A tyrosine sits on a loop at one side of this binding site, with a patch of greasy side chains nearby and an arginine-rich helix beyond. The target is an M67 family metallopeptidase from an Alphaproteobacteria bacterium, and the design is a helical minibinder of 70 residues.

Target sequence: MTVSAVSLAAADLAALARAAEETFPDEACAILEGTVTGTVVQVERVHLAPNVAADRRLAFEVDPRVLLRLHRELRGTPRDIVGVWHSHPDGNATPSATDFARTYDPSLAWIITGVTGAGATASRAFRVDSVAFAEVALTERRS

Starting binder: MSRAQRAFRRLLSLGGNPAELIRRIIAFLESGDDEDAEEAEDFYDEGVPPEIRASYDAEYREAKRKRARR

Every structure and outcome here comes from computer modelling, and none has been checked by experiment. At each step, a script alters the best design so far, called the incumbent, and the variant is compared with it. Substitutions are always in the binder, and the residues they touch belong to the target.

## Step 1: Arg3Tyr

Binder Arg3, in the first helix, hydrogen-bonds to the side chain and backbone of target His71 and lies against the like-charged Arg75. What happens with tyrosine here?

Prediction: The variant is less likely to bind, by the model. Tyrosine still meets His71 but loses the backbone bond, and binder Ala7 loses touch with that histidine. These losses may outweigh any relief from charge repulsion.

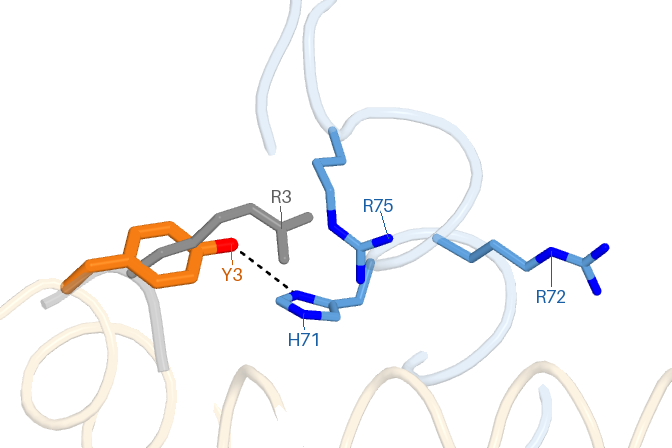
Arg3Tyr near His71, Arg72 and Arg75, with the old side chain gray, the new one orange and target residues blue. Dashes in these pictures mark polar contacts in a single prediction; some don't hold up in repeat predictions, and the text doesn't count them.

## Step 2: Glu39Gln

In the binder's third helix, Glu39 rests against Leu68 and Arg72 and forms a salt bridge with Arg75. How does its neutral counterpart fare?

Prediction: Binding becomes less likely. Glutamine touches Leu68, Arg69 and Arg72 but cannot make a salt bridge, which suggests that these arginines favor a negative partner.

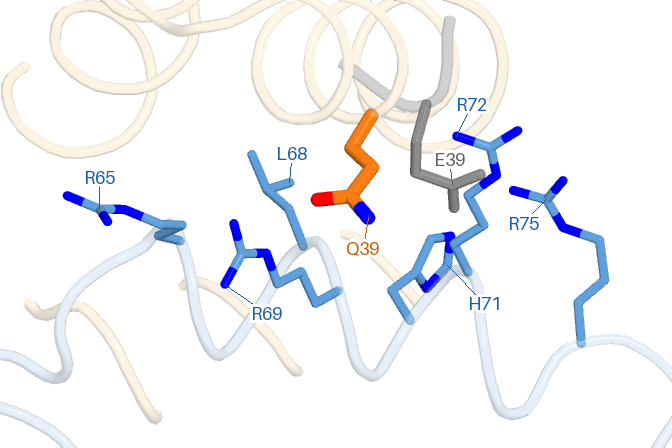
Glu39Gln with target Leu68, Arg69, Arg72 and Arg75.

## Step 3: Leu14Lys

Binder Leu14, near the end of the first helix, nestles against Val62, Leu67 and Val84, while its backbone hydrogen-bonds to Val62 and Arg102. What does lysine do here?

Prediction: The model finds binding far less likely and cannot place the binder reliably. Burying a charge among greasy side chains is probably too costly.

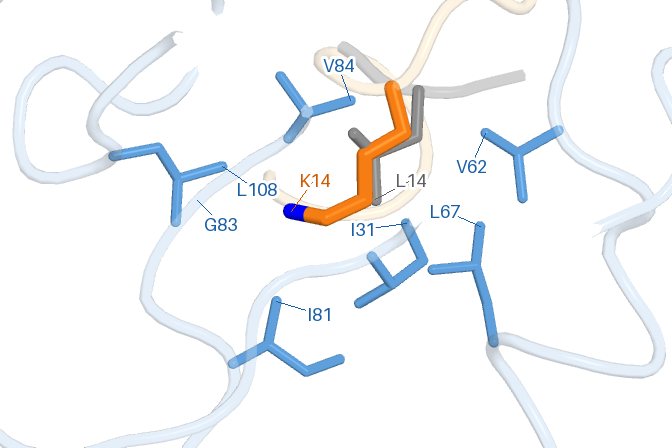
Leu14Lys amid target Ile31, Val62, Leu67 and Val84.

## Step 4: Glu39Asp

Binder Glu39 still touches Leu68 and Arg72 and pairs with Arg75. What if the acid is one carbon shorter?

Prediction: This design is far more likely to bind, by the model, and becomes the incumbent. Aspartate trades Arg75 for salt bridges with Arg69 and Arg72. Elsewhere, binder Glu35 pairs with Arg69 and Leu14 reaches Ile31, though Arg3 loses contacts. The shorter acid seems to position its charge better among the arginines.

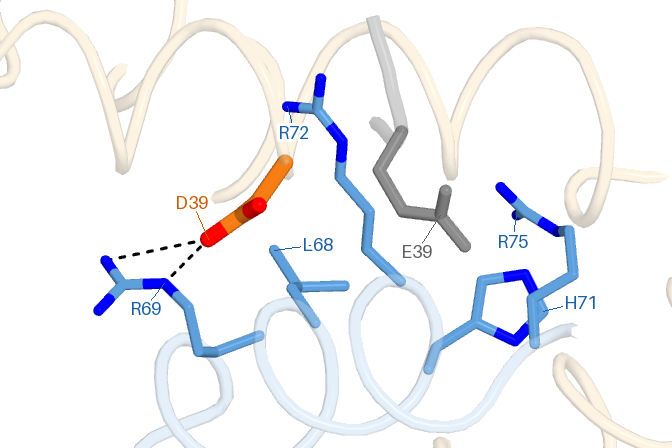
Glu39Asp with target Leu68, Arg69, Arg72 and Arg75.

## Step 5: Leu14Phe/Asp42Glu

Binder Leu14 sits among Ile31, Val62, Leu67 and Val84, and Asp42 in the third helix pairs with Arg75. What comes of enlarging both?

Prediction: The pair is much less likely to bind. Phenylalanine additionally reaches Ile81, Gly83 and Leu108, and glutamate keeps the Arg75 bridge, but binder Glu35 and Asp36 lose bridges to Arg69 and Arg65, respectively. The ring may shift the fit, although neither substitution is tested alone.

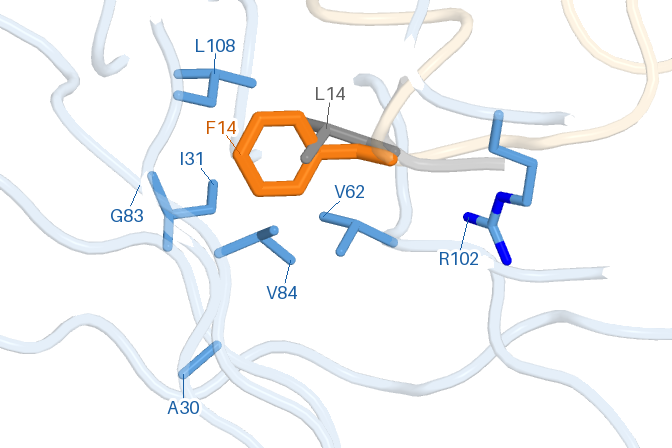
Leu14Phe among target Ile31, Val62, Val84 and Leu108.

## Step 6: Arg6Glu/Leu12Ser/Asp42Val

On the binder, Arg6 grazes Asp105, Leu12 leans on the loop tyrosine, Tyr104, and Asp42 pairs with Arg75. How does this trio of substitutions compare?

Prediction: By the model, binding is more likely, and all three join the incumbent. Glu6 and Ser12 keep their predecessors' partners, Val42 lies against Arg72 and Arg75, and binder Pro18 meets Tyr104. The contacts offer no clear explanation, but the salt bridge at position 42 appears dispensable.

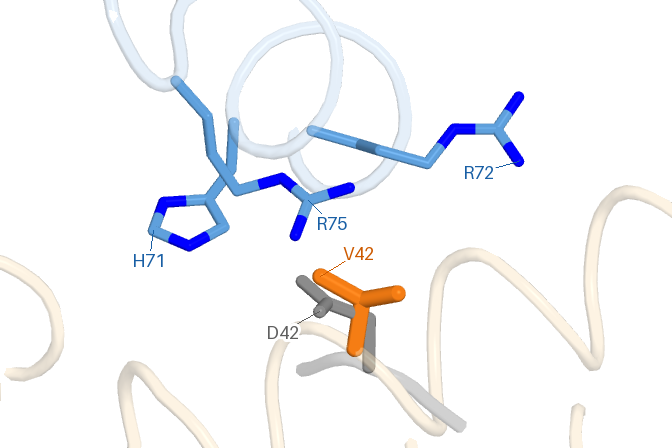
Asp42Val beside target His71, Arg72 and Arg75.

## Step 7: Arg10Asp

From the binder's first helix, Arg10 forms salt bridges with Asp80 and Asp105 and lies along Ile81 and Leu108. What does reversing its charge do?

Prediction: The modelled chance of binding falls sharply. Both bridges and the greasy contacts disappear, leaving aspartate beside Asp105, where the like charges presumably repel.

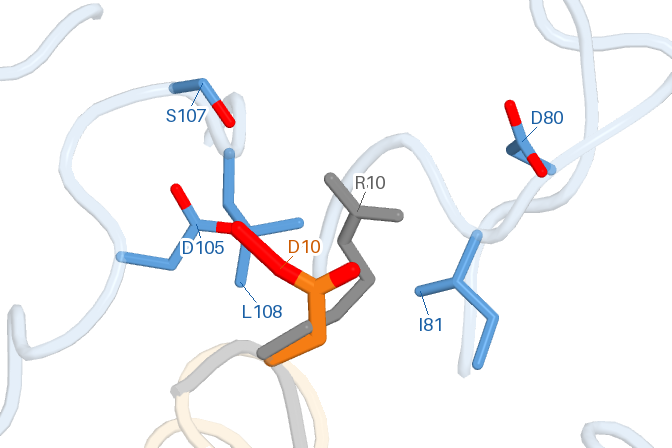
Arg10Asp with target Asp80, Ile81, Asp105 and Leu108.

## Step 8: Ser13Asp/Asn17Asp/Asp39Glu

Binder Ser13 hydrogen-bonds to the backbone of Arg102, Tyr104 and Asp105. Asn17, in a binder loop, brushes Tyr104, and Asp39 bridges Arg69 and Arg72. What follows from changing all three?

Prediction: This variant is far less likely to bind. Asp13 loses the bond to the backbone of Arg102, Asp17 has no lasting contact, and Glu39 forms neither bridge. Undoing step 4 plausibly contributes, but the effects cannot be separated.

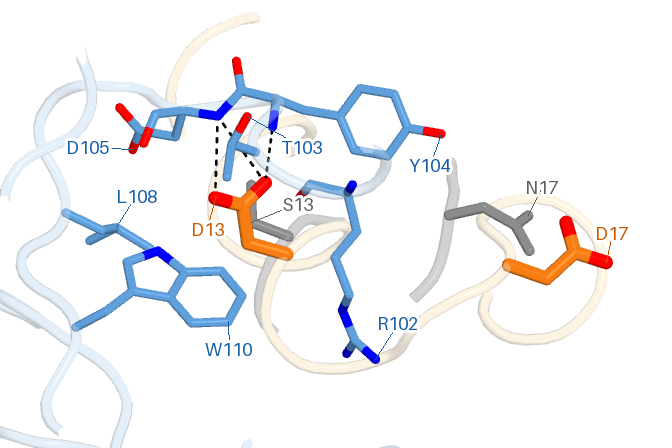
Ser13Asp/Asn17Asp by target Arg102, Thr103, Tyr104 and Asp105.

## Step 9: Tyr60Phe

Tyr60, in the binder's fourth helix, makes no lasting contact with the target. Does its hydroxyl matter?

Prediction: Binding is about as likely as before, and the incumbent stays. Phenylalanine also stays clear of the target, which probably explains the indifference.

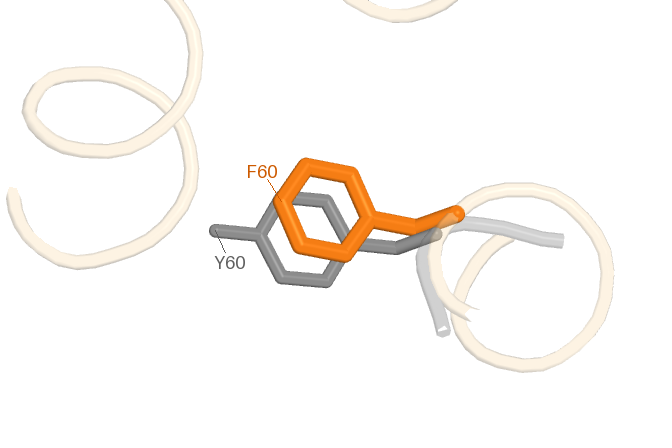
Tyr60Phe, with no target residue close enough to draw.

## Step 10: Ser13His/Glu35Tyr

Binder Ser13 bonds to the backbone of the Tyr104 loop, and Glu35 in the third helix touches Arg69. How do rings fare in these places?

Prediction: Together they make binding much less likely, by the model. His13 lacks the bond to Asp105, Tyr35 only skims Arg69, and binder Leu14 loses its packing against Val62. Histidine may be too bulky for the loop, though the lost acid could also matter.

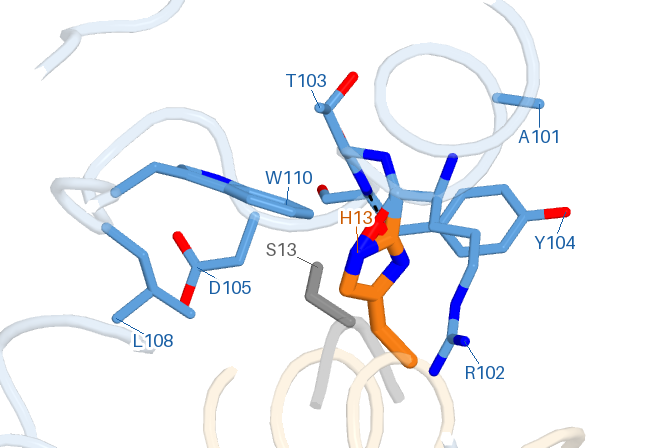
Ser13His by target Arg102, Thr103, Tyr104 and Asp105.

## Step 11: Leu14Asp/Glu35Asp/Phe43Leu

Binder Leu14 occupies the greasy pocket, Glu35 touches Arg69, and Phe43 in the third helix covers Leu68 and His71. What if all three shrink?

Prediction: Binding is far less likely, and the model settles on no dependable arrangement. Given step 3, a charge in the pocket is the leading suspect, though it is not isolated here.

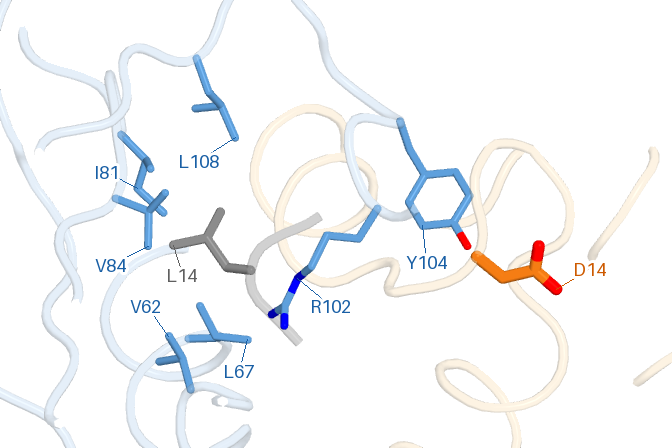
Leu14Asp, laid onto the earlier design's pose, near target Val62, Leu67 and Val84.

## Step 12: Phe28Ile/Gly47Ser

Phe28, in the binder's second helix, rests on Pro64, Arg65 and Leu68, while Gly47 in the third has no regular partner. Where do isoleucine and serine lead?

Prediction: The model rates this pair more likely to bind, so both enter the incumbent. Ile28 keeps Pro64 and Arg65, and Ser47 grazes His71. Binder Leu11 now reaches His71, and Arg24 contacts Val52. The helices may be settling more comfortably, but neither substitution can take sole credit.

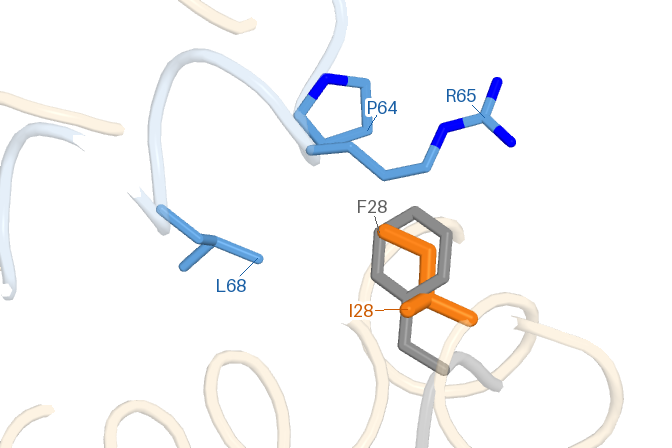
Phe28Ile against target Pro64, Arg65 and Leu68.

## Step 13: Glu38Asp

Binder Glu38, in the third helix, lies against Arg72 and forms a salt bridge with it. What does a shorter acid do here?

Prediction: The likelihood of binding hardly moves, and Glu38 stays. Aspartate preserves the bridge, so either length seems adequate.

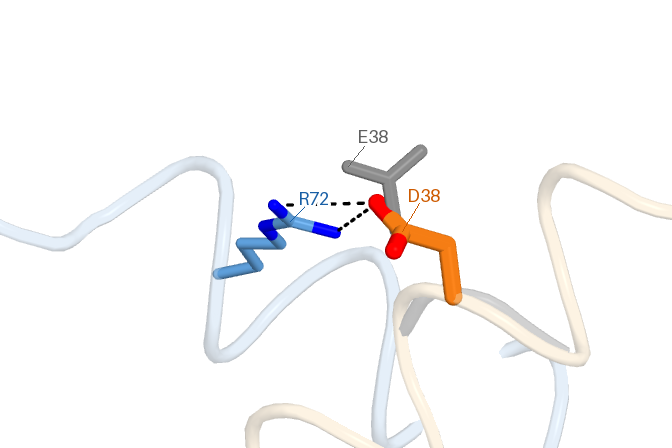
Glu38Asp beside target Arg72.

## Step 14: Arg10Gln/Pro18Lys/Glu46Asp

Binder Arg10 bridges Asp80 and Asp105, Pro18 in the second helix touches Tyr104, and Glu46 in the third pairs with Arg75. How does this combination fare?

Prediction: It is far less likely to bind, by the model. Gln10 hydrogen-bonds to the backbone of Ile81 but loses both bridges, Lys18 leaves Tyr104, and Asp46 keeps Arg75. The missing positive charge at position 10 is a plausible cause, consistent with step 7.

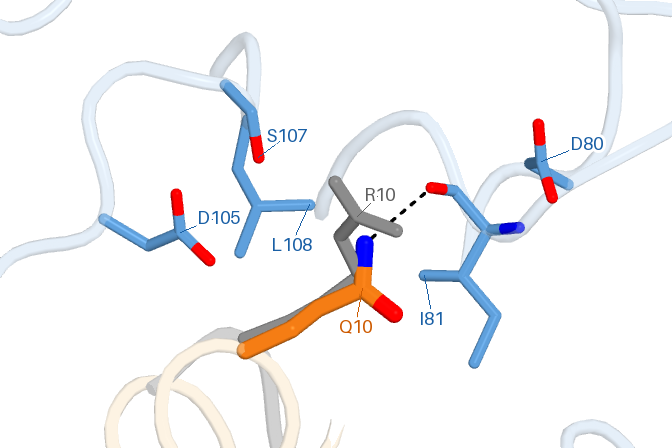
Arg10Gln with target Asp80, Ile81, Asp105 and Leu108.

## Step 15: Leu11Glu/Leu14Asp/Glu46Gln

In the binder, Leu11 touches Leu67 and His71, Leu14 fills the pocket, and Glu46 pairs with Arg75. What happens when the leucines become acids and the glutamate turns neutral?

Prediction: Binding becomes much less likely. The binder shifts, putting Glu11 against Tyr104 and Asp14 faintly against Ser130, while Gln46 hydrogen-bonds to Arg75. The move probably spares the new acids from burial in a greasy surface.

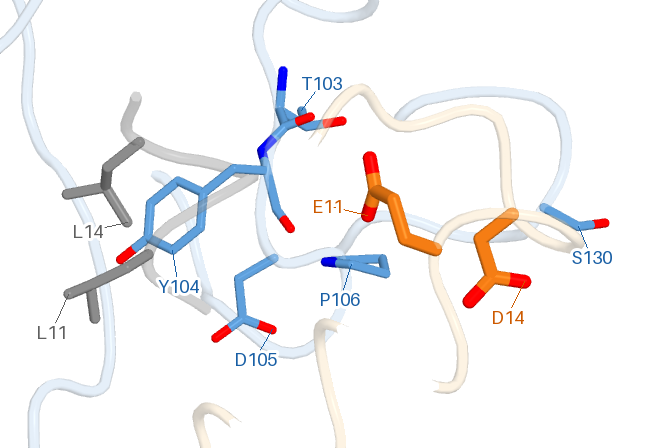
Leu14Asp/Leu11Glu near target Tyr104, Asp105 and Ser130, with the old binder laid onto the new pose.

## Step 16: Ser12Trp/Gly15Arg/Asn17Tyr

Binder Ser12 brushes Tyr104, and Asn17 rests on it. Gly15, closing the first helix, lightly touches Glu61, Val62, Leu67 and Arg102. What do large side chains bring?

Prediction: The model makes this design far less likely to bind. Trp12 meets Tyr104 and Arg15 meets Glu61 and Val62, but Tyr17 has no stable partner, and binder Ser13 loses its backbone's bond to Arg102. Crowding is a possible cause, with no single substitution to blame.

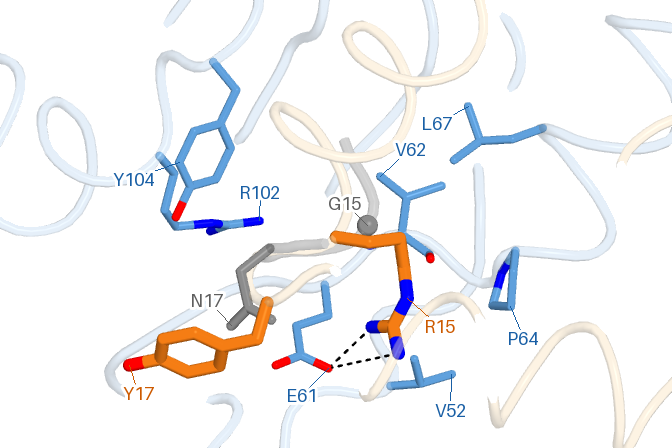
Gly15Arg/Asn17Tyr near target Glu61, Val62, Arg102 and Tyr104.

## What the target wants

The best design carries Arg6Glu/Leu12Ser/Phe28Ile/Glu39Asp/Asp42Val/Gly47Ser. By the model, it is far more likely to bind than the start, and its interface is confidently predicted.

Final binder: MSRAQEAFRRLSSLGGNPAELIRRIIAILESGDDEDAEDAEVFYDESVPPEIRASYDAEYREAKRKRARR

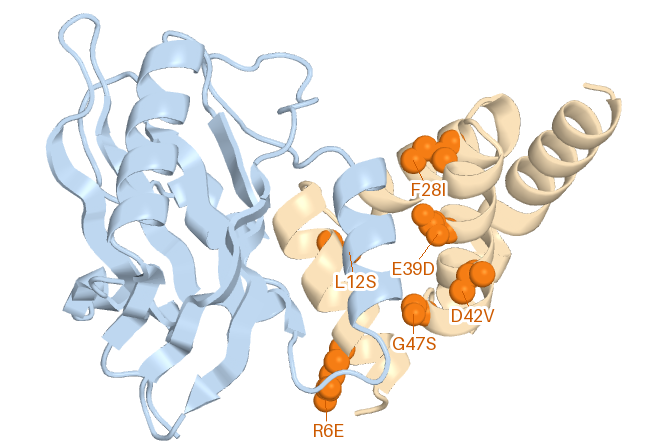
The final complex, with the target pale blue, the binder pale orange and side chains that differ from the start as orange spheres.

The predictions favor leucine at binder position 14, in the pocket around target Val62, Leu67 and Val84, and arginine at position 10, facing target Asp80 and Asp105. They also favor keeping the binder's small Ser13 against the target's Tyr104 loop, though that evidence comes from combined substitutions.

Along the target's arginine-rich helix, the model prefers an acidic binder face, especially aspartate at position 39 for Arg69 and Arg72. Either acid serves at position 38, and position 42 can do without one. Binder Leu11, Ile25, Ile28 and Phe43 cover the same helix with nonpolar side chains.

The predictions argue against putting a charge in the pocket, removing the positive charge at position 10, or neutralizing or lengthening binder Asp39. More tentatively, they discourage extra bulk at the end of the binder's first helix, where added contacts do not translate into better predicted binding.